Mutating a nanobody against a DUF86 domain-containing protein

The starting design was a 121-residue nanobody seated on a mostly helical face of its target, a DUF86 domain-containing protein from Pseudomonadota. Every structure and binding effect described here came from computation, not experiment.

The target: MKEDRCNDYLGHIREAASDSCDFIRGMSQEEFLADKRTQKAVIMNLVIIGEAATKIMDQYPDFPAQHPQIPWRNMRGMRNRIAHGYFDVDLNVVWETVQTALPDLLDKLNAIA

The starting nanobody: QWQLVESGGGLVQAGGSLRLSCTASGFTISSYHIGWYRQTAGNEREWVAFIYFGGSTDYADSVEGRFTISRDNAKNTVYLQMNSLKPEDTAVYYCAAIEWLGSRYDDADYWGQGTPVTVSS

Co-folded model of the target and the binder:
């Protein structure tokens, strides 16, 4: 099928974003900051989102060009920041990203026609 | 292409107020964290105020209670309302757009040119 790998990467983004929102559902920010297992699971999903977005940007550049409303650079930036800042990931910023940016990303991905 | 343009700086008496604006073109400002920074001659830029993607705000201790950051998505603009200004607030003020996992670190890829503010005693 034409563009199967692009759709696969989009699927990875959707799944990782949805899982991250699910993992923290019903959790307060204070609870998240105390839950190392959930923190690591969420951070791994942010890396997955960033890797998949990077693959799309590198291998299917027409797709991001056609969908500028999708925050491609922000997604790629997440992988880069986690890889370079392993010792000092700001968990308050991770929390904010999952609480606000990921639901917005899912809405935008679901709106692609 | 992608630009941030600050405006609203100037000369003001101590105790006075100014409102700085930071307008984005080529991208949606509400998709980023936006920070205000300031710099005096011979010193590093220091963080002043921050508005997160989701709308939460944070301030440096030196300005908390006097400065307010806000966002108008319809105008693609972030504001810094500066009240009760002191001579120590004299600096060039810059806005910056910061990716989602960015923090108080000064590693933004998108900076404005700066707008100078002078507070006379």
């Amino acid at each position: 099928m034409k563009e199967d790998r692009c759709n696969d990467y989009l699927g990875h983004i959707r799944e990782a974003a949805s899982d991250s929102c699910d993992f923290i559902r019903g959790m307060s920010q204070e609870e998240f900051l105390a839950d190392k297992r959930t923190q690591k699971a969420v951070i791994m999903n942010l890396v997955i989102i960033g890797e998949a977005a990077t693959k799309i940007m590198d291998q299917y550049p027409d797709f991001p060009a056609q969908h500028p409303q999708i925050p491609w650079r922000n997604m790629r930036g997440m992988r880069n920041r986690i890889a370079h800042g392993y010792f000092d990931v700001d968990l308050n910023v991770v929390w904010e990203t999952v609480q606000t940016a990921l639901p917005d990303l899912l809405d935008k991905l679901n709106a692609i026609a | 292409q992608w630009q941030l343009v600050e405006s609203g700086g100037g000369l003001v008496q101590a105790g006075g107020s100014l409102r700085l604006s930071c307008t984005a073109s080529g991208f949606t400002i509400s998709s980023y964290h936006i920070g205000w920074y300031r710099q005096t001659a011979g010193n590093e830029r220091e963080w002043v105020a921050f508005i997160y993607f989701g709308g939460s705000t944070d301030y440096a201790d030196s300005v908390e209670g006097r400065f307010t950051i806000s966002r108008d998505n319809a105008k693609n603009t972030v504001y810094l309302q500066m009240n009760s200004l002191k001579p120590e607030d004299t600096a060039v003020y810059y806005c910056a757009a910061i990716e989602w996992l960015g923090s108080r670190y000064d590693d933004a890829d998108y900076w404005g040119q700066g707008t100078p503010v002078t507070v006379s005693s």

With each chain numbered sequentially, the binder's W100 and L101, in CDR3, lay against a largely hydrophobic patch around target M78. CDR1 met target N74, CDR2 rested near target E96 and T100, and framework W2 joined Y110 of CDR3 against target R73.

1. The first trial was S31→D/F53→L. Binder S31 had a backbone hydrogen bond with target N74, and F53 lay against target T100, A101 and D104. With both mutations introduced, predicted affinity rose, making this the running best. D31 kept the bond and L53 touched only T100, while binder Y52 reached target V93 and binder S56 hydrogen-bonded to target E96. CDR2 may have settled more closely, though neither mutation could be credited alone.

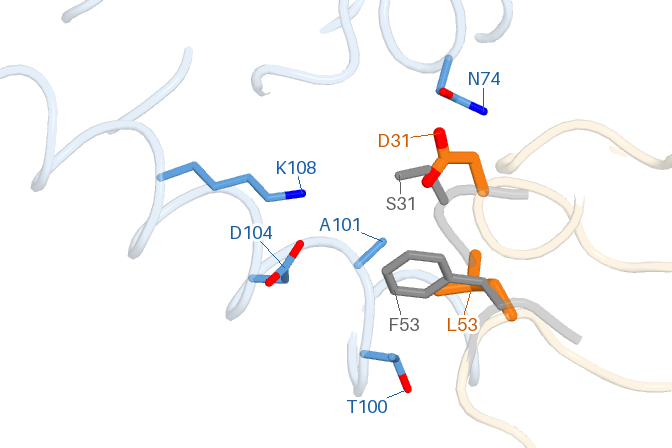
S31→D/F53→L beside target N74, T100, D104 and K108, with old side chains gray, new ones orange and target residues blue. Only one of the repeated predictions is pictured each time, with dashes for its possible hydrogen bonds; the discussion ignores those that don't recur across predictions.

2. Next came E99→D/L101→R in CDR3. E99 touched target G77, while L101 nestled among target L46, M78, R81 and I82, with a backbone hydrogen bond to R81. The pair badly underperformed the running best in prediction, and no reliable pose emerged. Arginine probably suited neither the hydrophobic pocket nor the positive charge of R81.

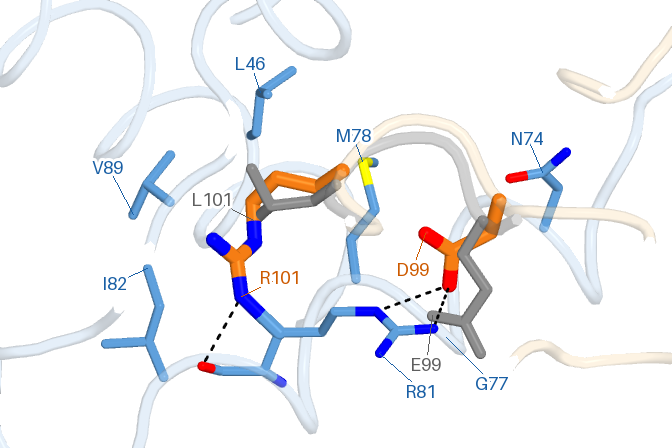
E99→D/L101→R near target L46, G77, M78, R81 and I82.

3. Y52→K/L53→V changed CDR2, where Y52 leaned on target V93 and E96, and L53 on target T100. Predicted binding trailed far behind the running best. The binder could not be placed confidently, perhaps because any attraction between lysine and E96 failed to replace the lost packing.

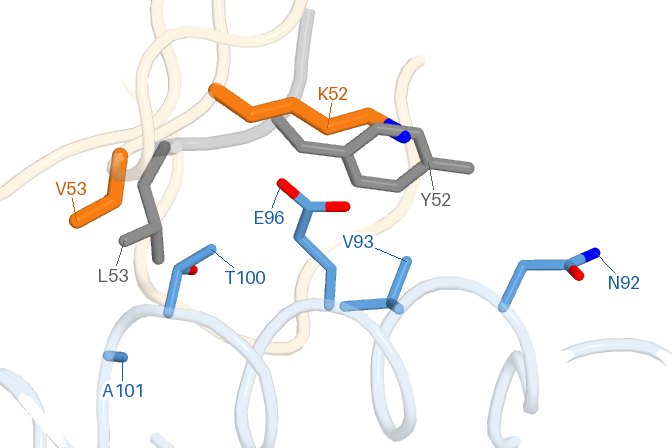
Y52→K/L53→V near target V93, E96 and T100.

4. G54→Q/S103→R enlarged two small residues: G54 grazed target T100, and S103 grazed target R81, D88 and D90. With these introduced, computed affinity probably fell. Q54 hydrogen-bonded to target E96 and R103 to the backbone of target D88, but binder W100 lost a backbone bond with target T97. That central loss may have outweighed the peripheral gains.

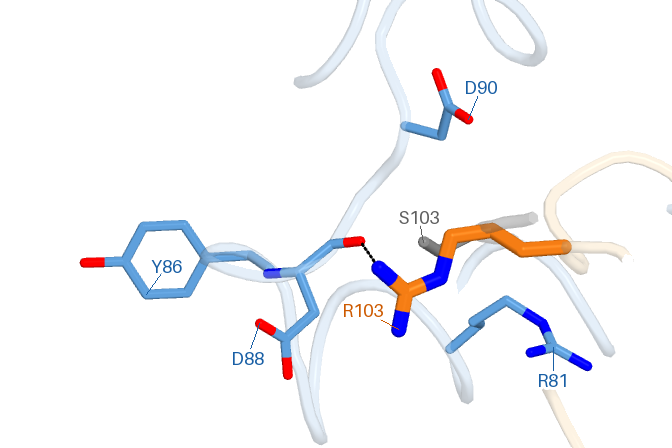
S103→R near target R81, D88 and D90.

5. R104→P replaced a CDR3 arginine that touched target N92 and held target D90 by a salt bridge and a backbone hydrogen bond. The variant roughly matched the running best in prediction and was not kept. Proline made no lasting contact, and CDR2 traded its Y52 contact with target V93 and its S56 bond to target E96 for a backbone bond from G54 to E96. The salt bridge appeared dispensable.

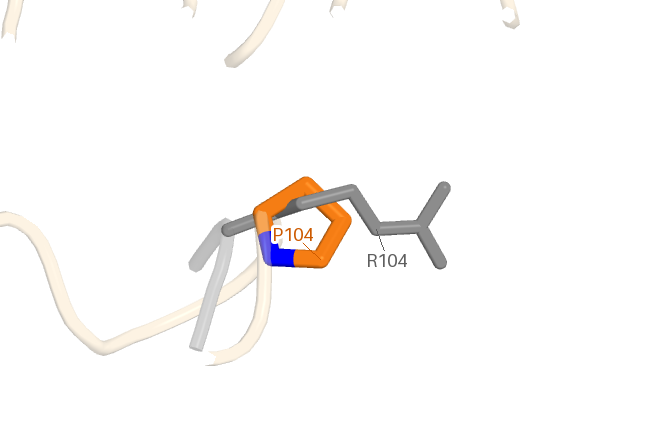
R104→P, with the old binder laid onto the new pose and no target residue close enough to draw.

6. L101→I put an isomer in place of the leucine lying among target L46, M78, R81 and I82. Modelled binding resembled that of the running best, and leucine stayed. Isoleucine additionally reached target V89 and V94 but lacked the backbone bond to R81, apparently an even exchange.

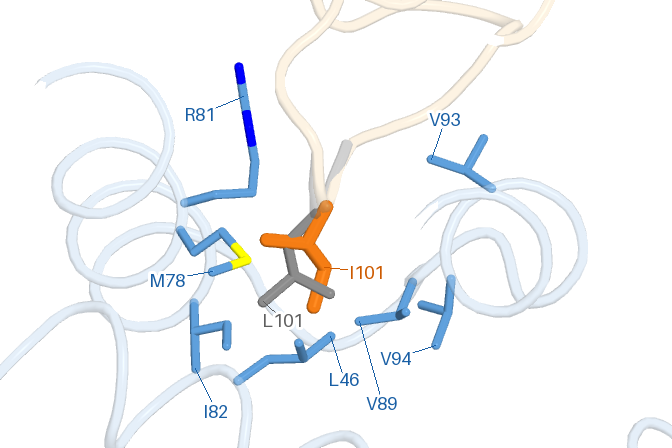
L101→I among target L46, M78, I82, V89 and V94.

7. In H33→N/G102→P, the CDR1 histidine had touched target V93 and hydrogen-bonded to target T97, while the glycine had skimmed target R81, D90 and V93. Predicted affinity fell steeply, leaving no dependable pose. Proline may have distorted the loop beside binder L101, although the histidine's loss could also have contributed.

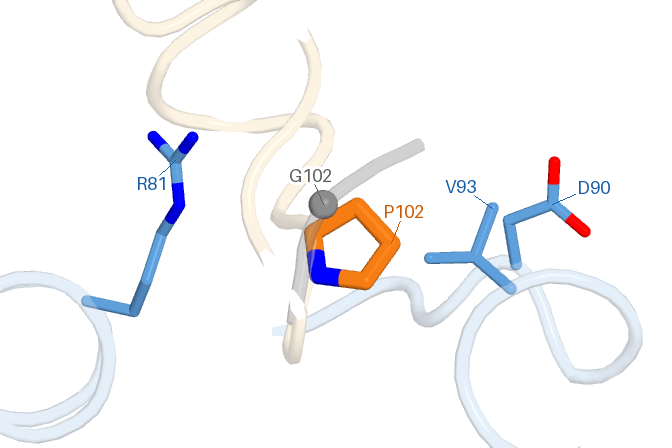
G102→P near target R81, D90 and V93.

8. L101→Y brought an aromatic ring to leucine's site against target L46, M78, R81 and I82. In prediction, it underperformed the running best. Tyrosine kept the backbone bond, lost L46 and gained target I43, F87 and V89, while binder W100 gained target L105. These wider contacts did not explain the decline, though burying a hydroxyl may have been costly.

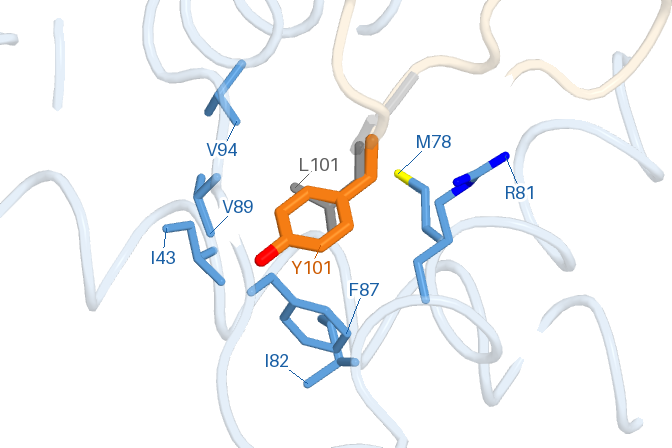
L101→Y among target I43, M78, I82, F87 and V89.

9. H33→Y/L101→W enlarged both the histidine bonded to target T97 and the leucine beside target M78 and I82. Computed binding lagged far behind the running best, with no convincing placement. The larger rings plausibly crowded the interface.

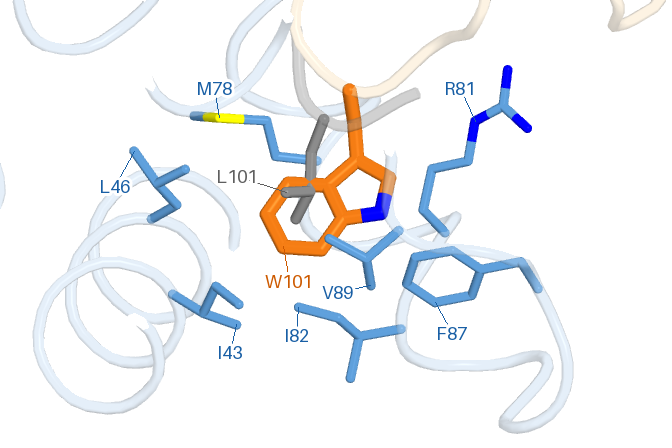
L101→W near target I43, L46, M78 and I82.

10. S56→W/D106→E altered a serine bonded to target E96 and an aspartate near the like-charged target D88. With the pair introduced, predicted affinity dropped sharply, and the pose became uncertain. Tryptophan may have been too bulky, while glutamate retained the potentially repulsive charge.

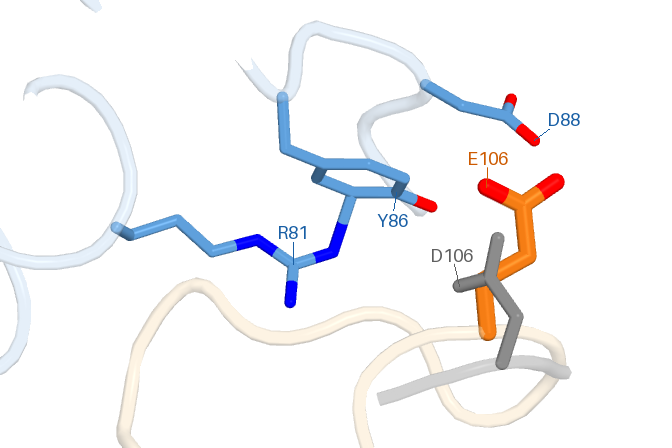
D106→E laid onto the earlier design's pose, near target R81, Y86 and D88.

11. S56→R/W100→S changed that same serine along with the tryptophan that spanned target P71, N74, M78, T97 and A101. This set greatly underperformed the running best in the modelling. No trustworthy pose remained, most likely because serine could not cover the tryptophan's broad footprint.

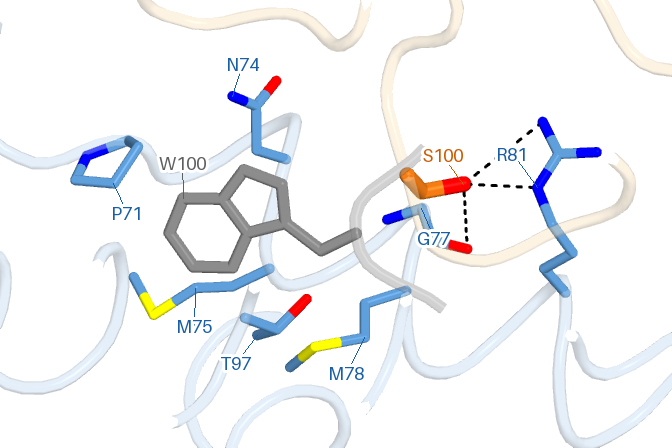
W100→S near target P71, N74, M78 and T97.

12. W100→Q/R104→N substituted amides for the tryptophan on target M78 and the arginine paired with target D90. Predicted binding fell far short of the running best, without a settled pose. Since R104 had seemed dispensable in trial 5, the missing indole ring was the likelier cause.

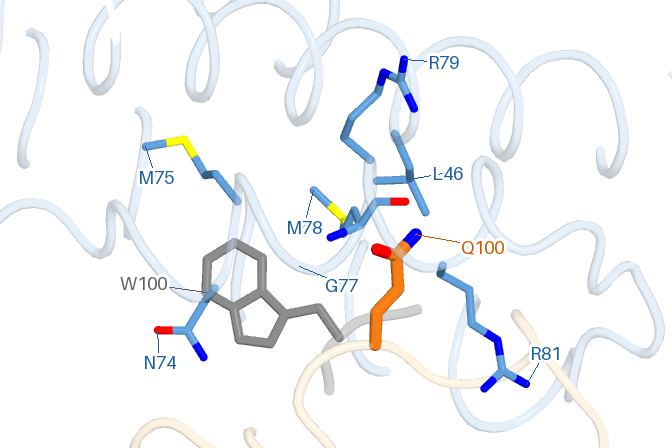
W100→Q laid onto the earlier design's pose, near target N74, M75 and M78.

13. E99→R/R104→E reversed two binder charges, one beside target G77 and the other bridging to target D90. With this swap, computed affinity plunged, and no clear pose was found. Repulsion was plausible, between the new glutamate and D90 or between the new arginine and target R81.

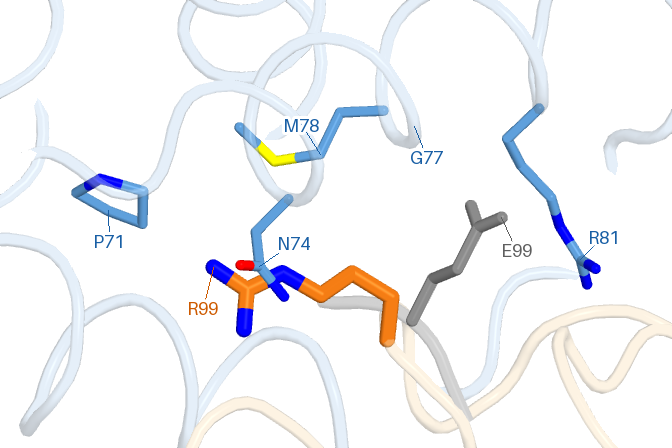
E99→R laid onto the earlier design's pose, near target N74, G77 and R81.

14. L101→V/R104→K shortened the leucine in the target's M78 pocket and the arginine on target D90. The combination was predicted to underperform the running best. Lysine preserved the salt bridge, but valine touched only target M78, I82 and V89, and backbone bonds to target R81 and N74 disappeared. Valine probably underfilled the pocket.

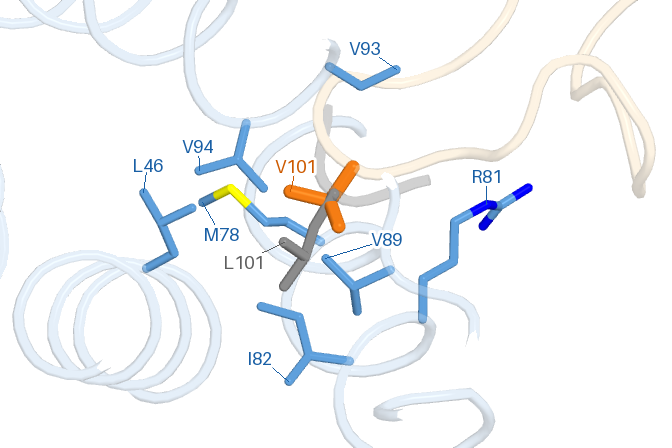
L101→V among target L46, M78, R81, I82 and V89.

15. D31→S/G102→E restored the original serine at the contact with target N74 and replaced the glycine skimming target R81, D90 and V93. Modelled binding trailed the running best by a wide margin, with no reliable placement. The starting design had accommodated S31, so suspicion fell on the glutamate, perhaps repelled by D90.

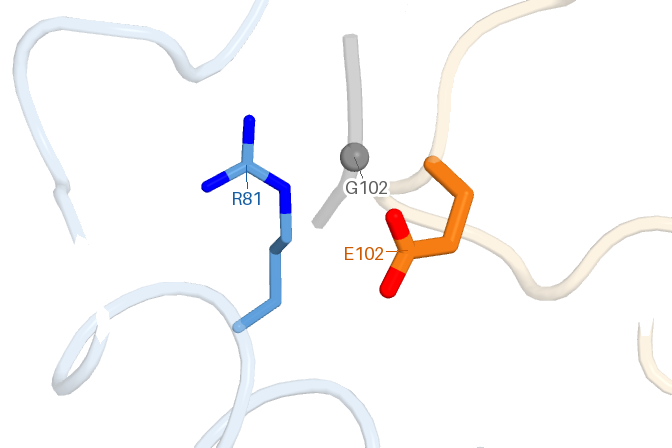
G102→E beside target R81.

16. L53→P/G102→S changed the leucine on target T100 and the same glycine near target R81. With both introduced, predicted affinity fell heavily, and the complex lacked a credible pose. Proline may have bent CDR2, but its effect could not be separated from the serine's.

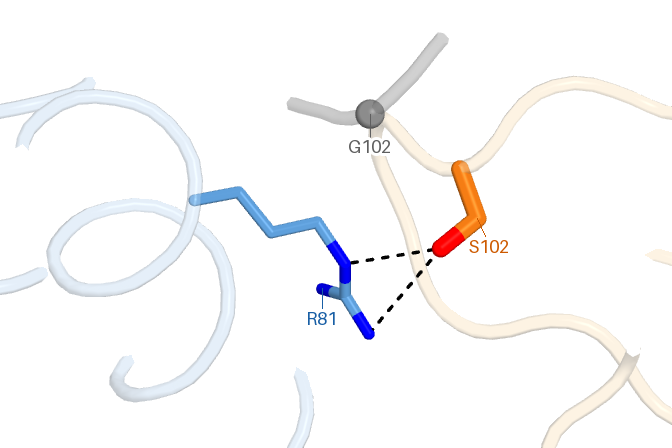
G102→S beside target R81.

17. G54→S added a small side chain where glycine had only brushed target T100. It outperformed the running best in prediction and was carried forward. S54 hydrogen-bonded to target E96 as binder S56 let go, suggesting that position 54 was better placed to offer that carboxylate a hydroxyl.

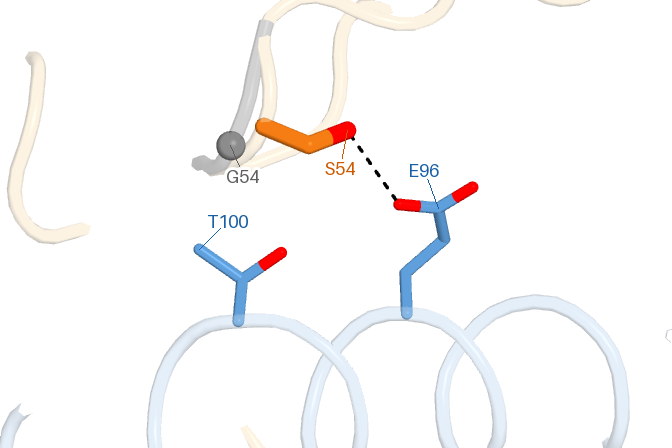
G54→S near target E96 and T100.

18. S54→H/W100→T replaced the new partner of target E96 and the tryptophan lying across target P71, M78 and T97. Computed binding was far weaker than that of the running best, and no firm pose emerged. As before, losing the large ring was the probable cause, though histidine may have added to it.

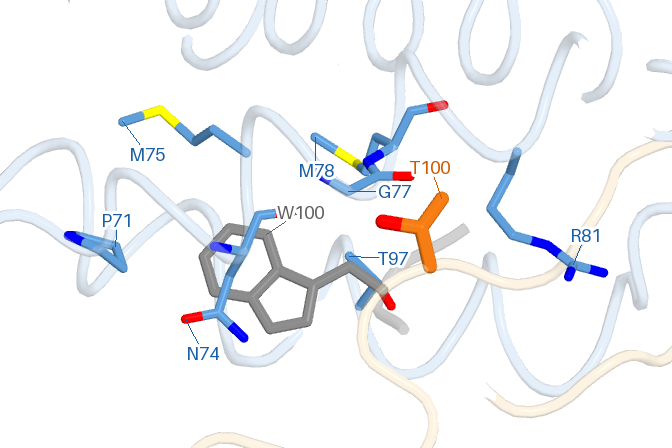
W100→T laid onto the earlier design's pose, near target P71, N74, M78 and T97.

19. G102→K/S103→T changed two CDR3 neighbours that lightly touched target R81 and D90. With these introduced, predicted affinity rose, giving a new running best. T103 rested against D90, while K102 only grazed target R81 and V93. Binder D31 gained a salt bridge to target K108 but neared the like-charged target D104, and binder E99 met target N74. Binder H33 released target E96 and T97, and binder Y52 left V93. The benefit may have come from this overall reseating.

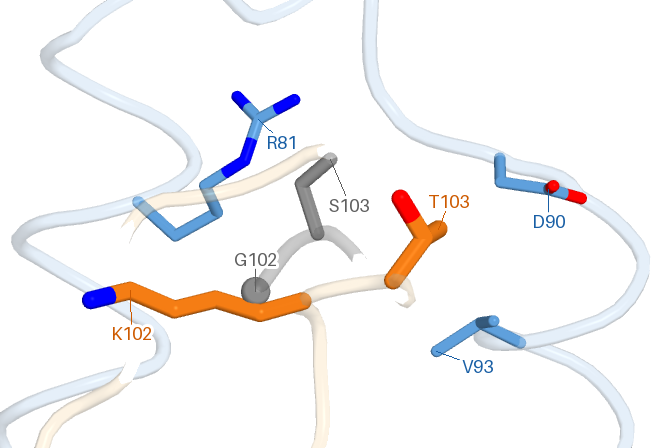
G102→K/S103→T near target R81, D90 and V93, with the old binder laid onto the new pose.

The overall best came from trial 19 and carried S31→D/F53→L/G54→S/G102→K/S103→T. Its predicted binding far surpassed that of the starting design, with moderate confidence in the modelled interface.

The final nanobody: QWQLVESGGGLVQAGGSLRLSCTASGFTISDYHIGWYRQTAGNEREWVAFIYLSGSTDYADSVEGRFTISRDNAKNTVYLQMNSLKPEDTAVYYCAAIEWLKTRYDDADYWGQGTPVTVSS

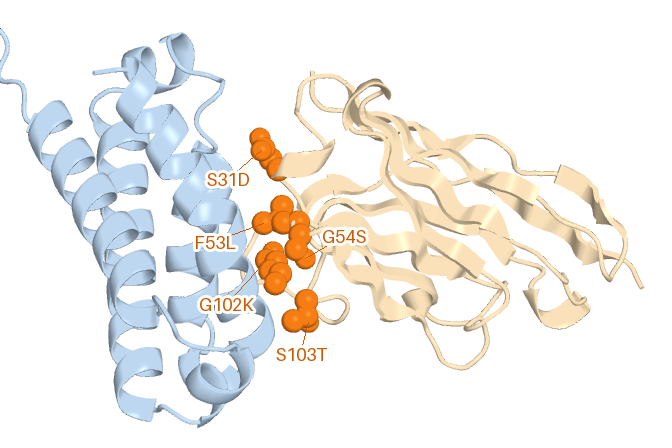
The final complex, with the target pale blue, the binder pale orange and side chains that differ from the start as orange spheres.

Against this target, the predictions favored a hydrophobic CDR3 core: tryptophan at binder position 100 across target P71, M78 and T97, and leucine or isoleucine at 101 against target L46, M78 and I82. They also favored a small hydrogen-bond donor at binder position 54, facing target E96. Supporting contacts in the best design, none tested alone, joined binder Y52 and L53 to target E96 and T100, binder T103 to target D90, binder W2 and Y110 to target R73, and the acidic binder residues D31 and D106 to target K108 and R81.

The predictions disfavored tyrosine at binder position 101. On the less direct evidence of paired mutations, they also argued against valine, arginine or tryptophan there, smaller polar residues at 100, proline at 53 or 102, glutamate at 102, and reversed charges at 99 and 104.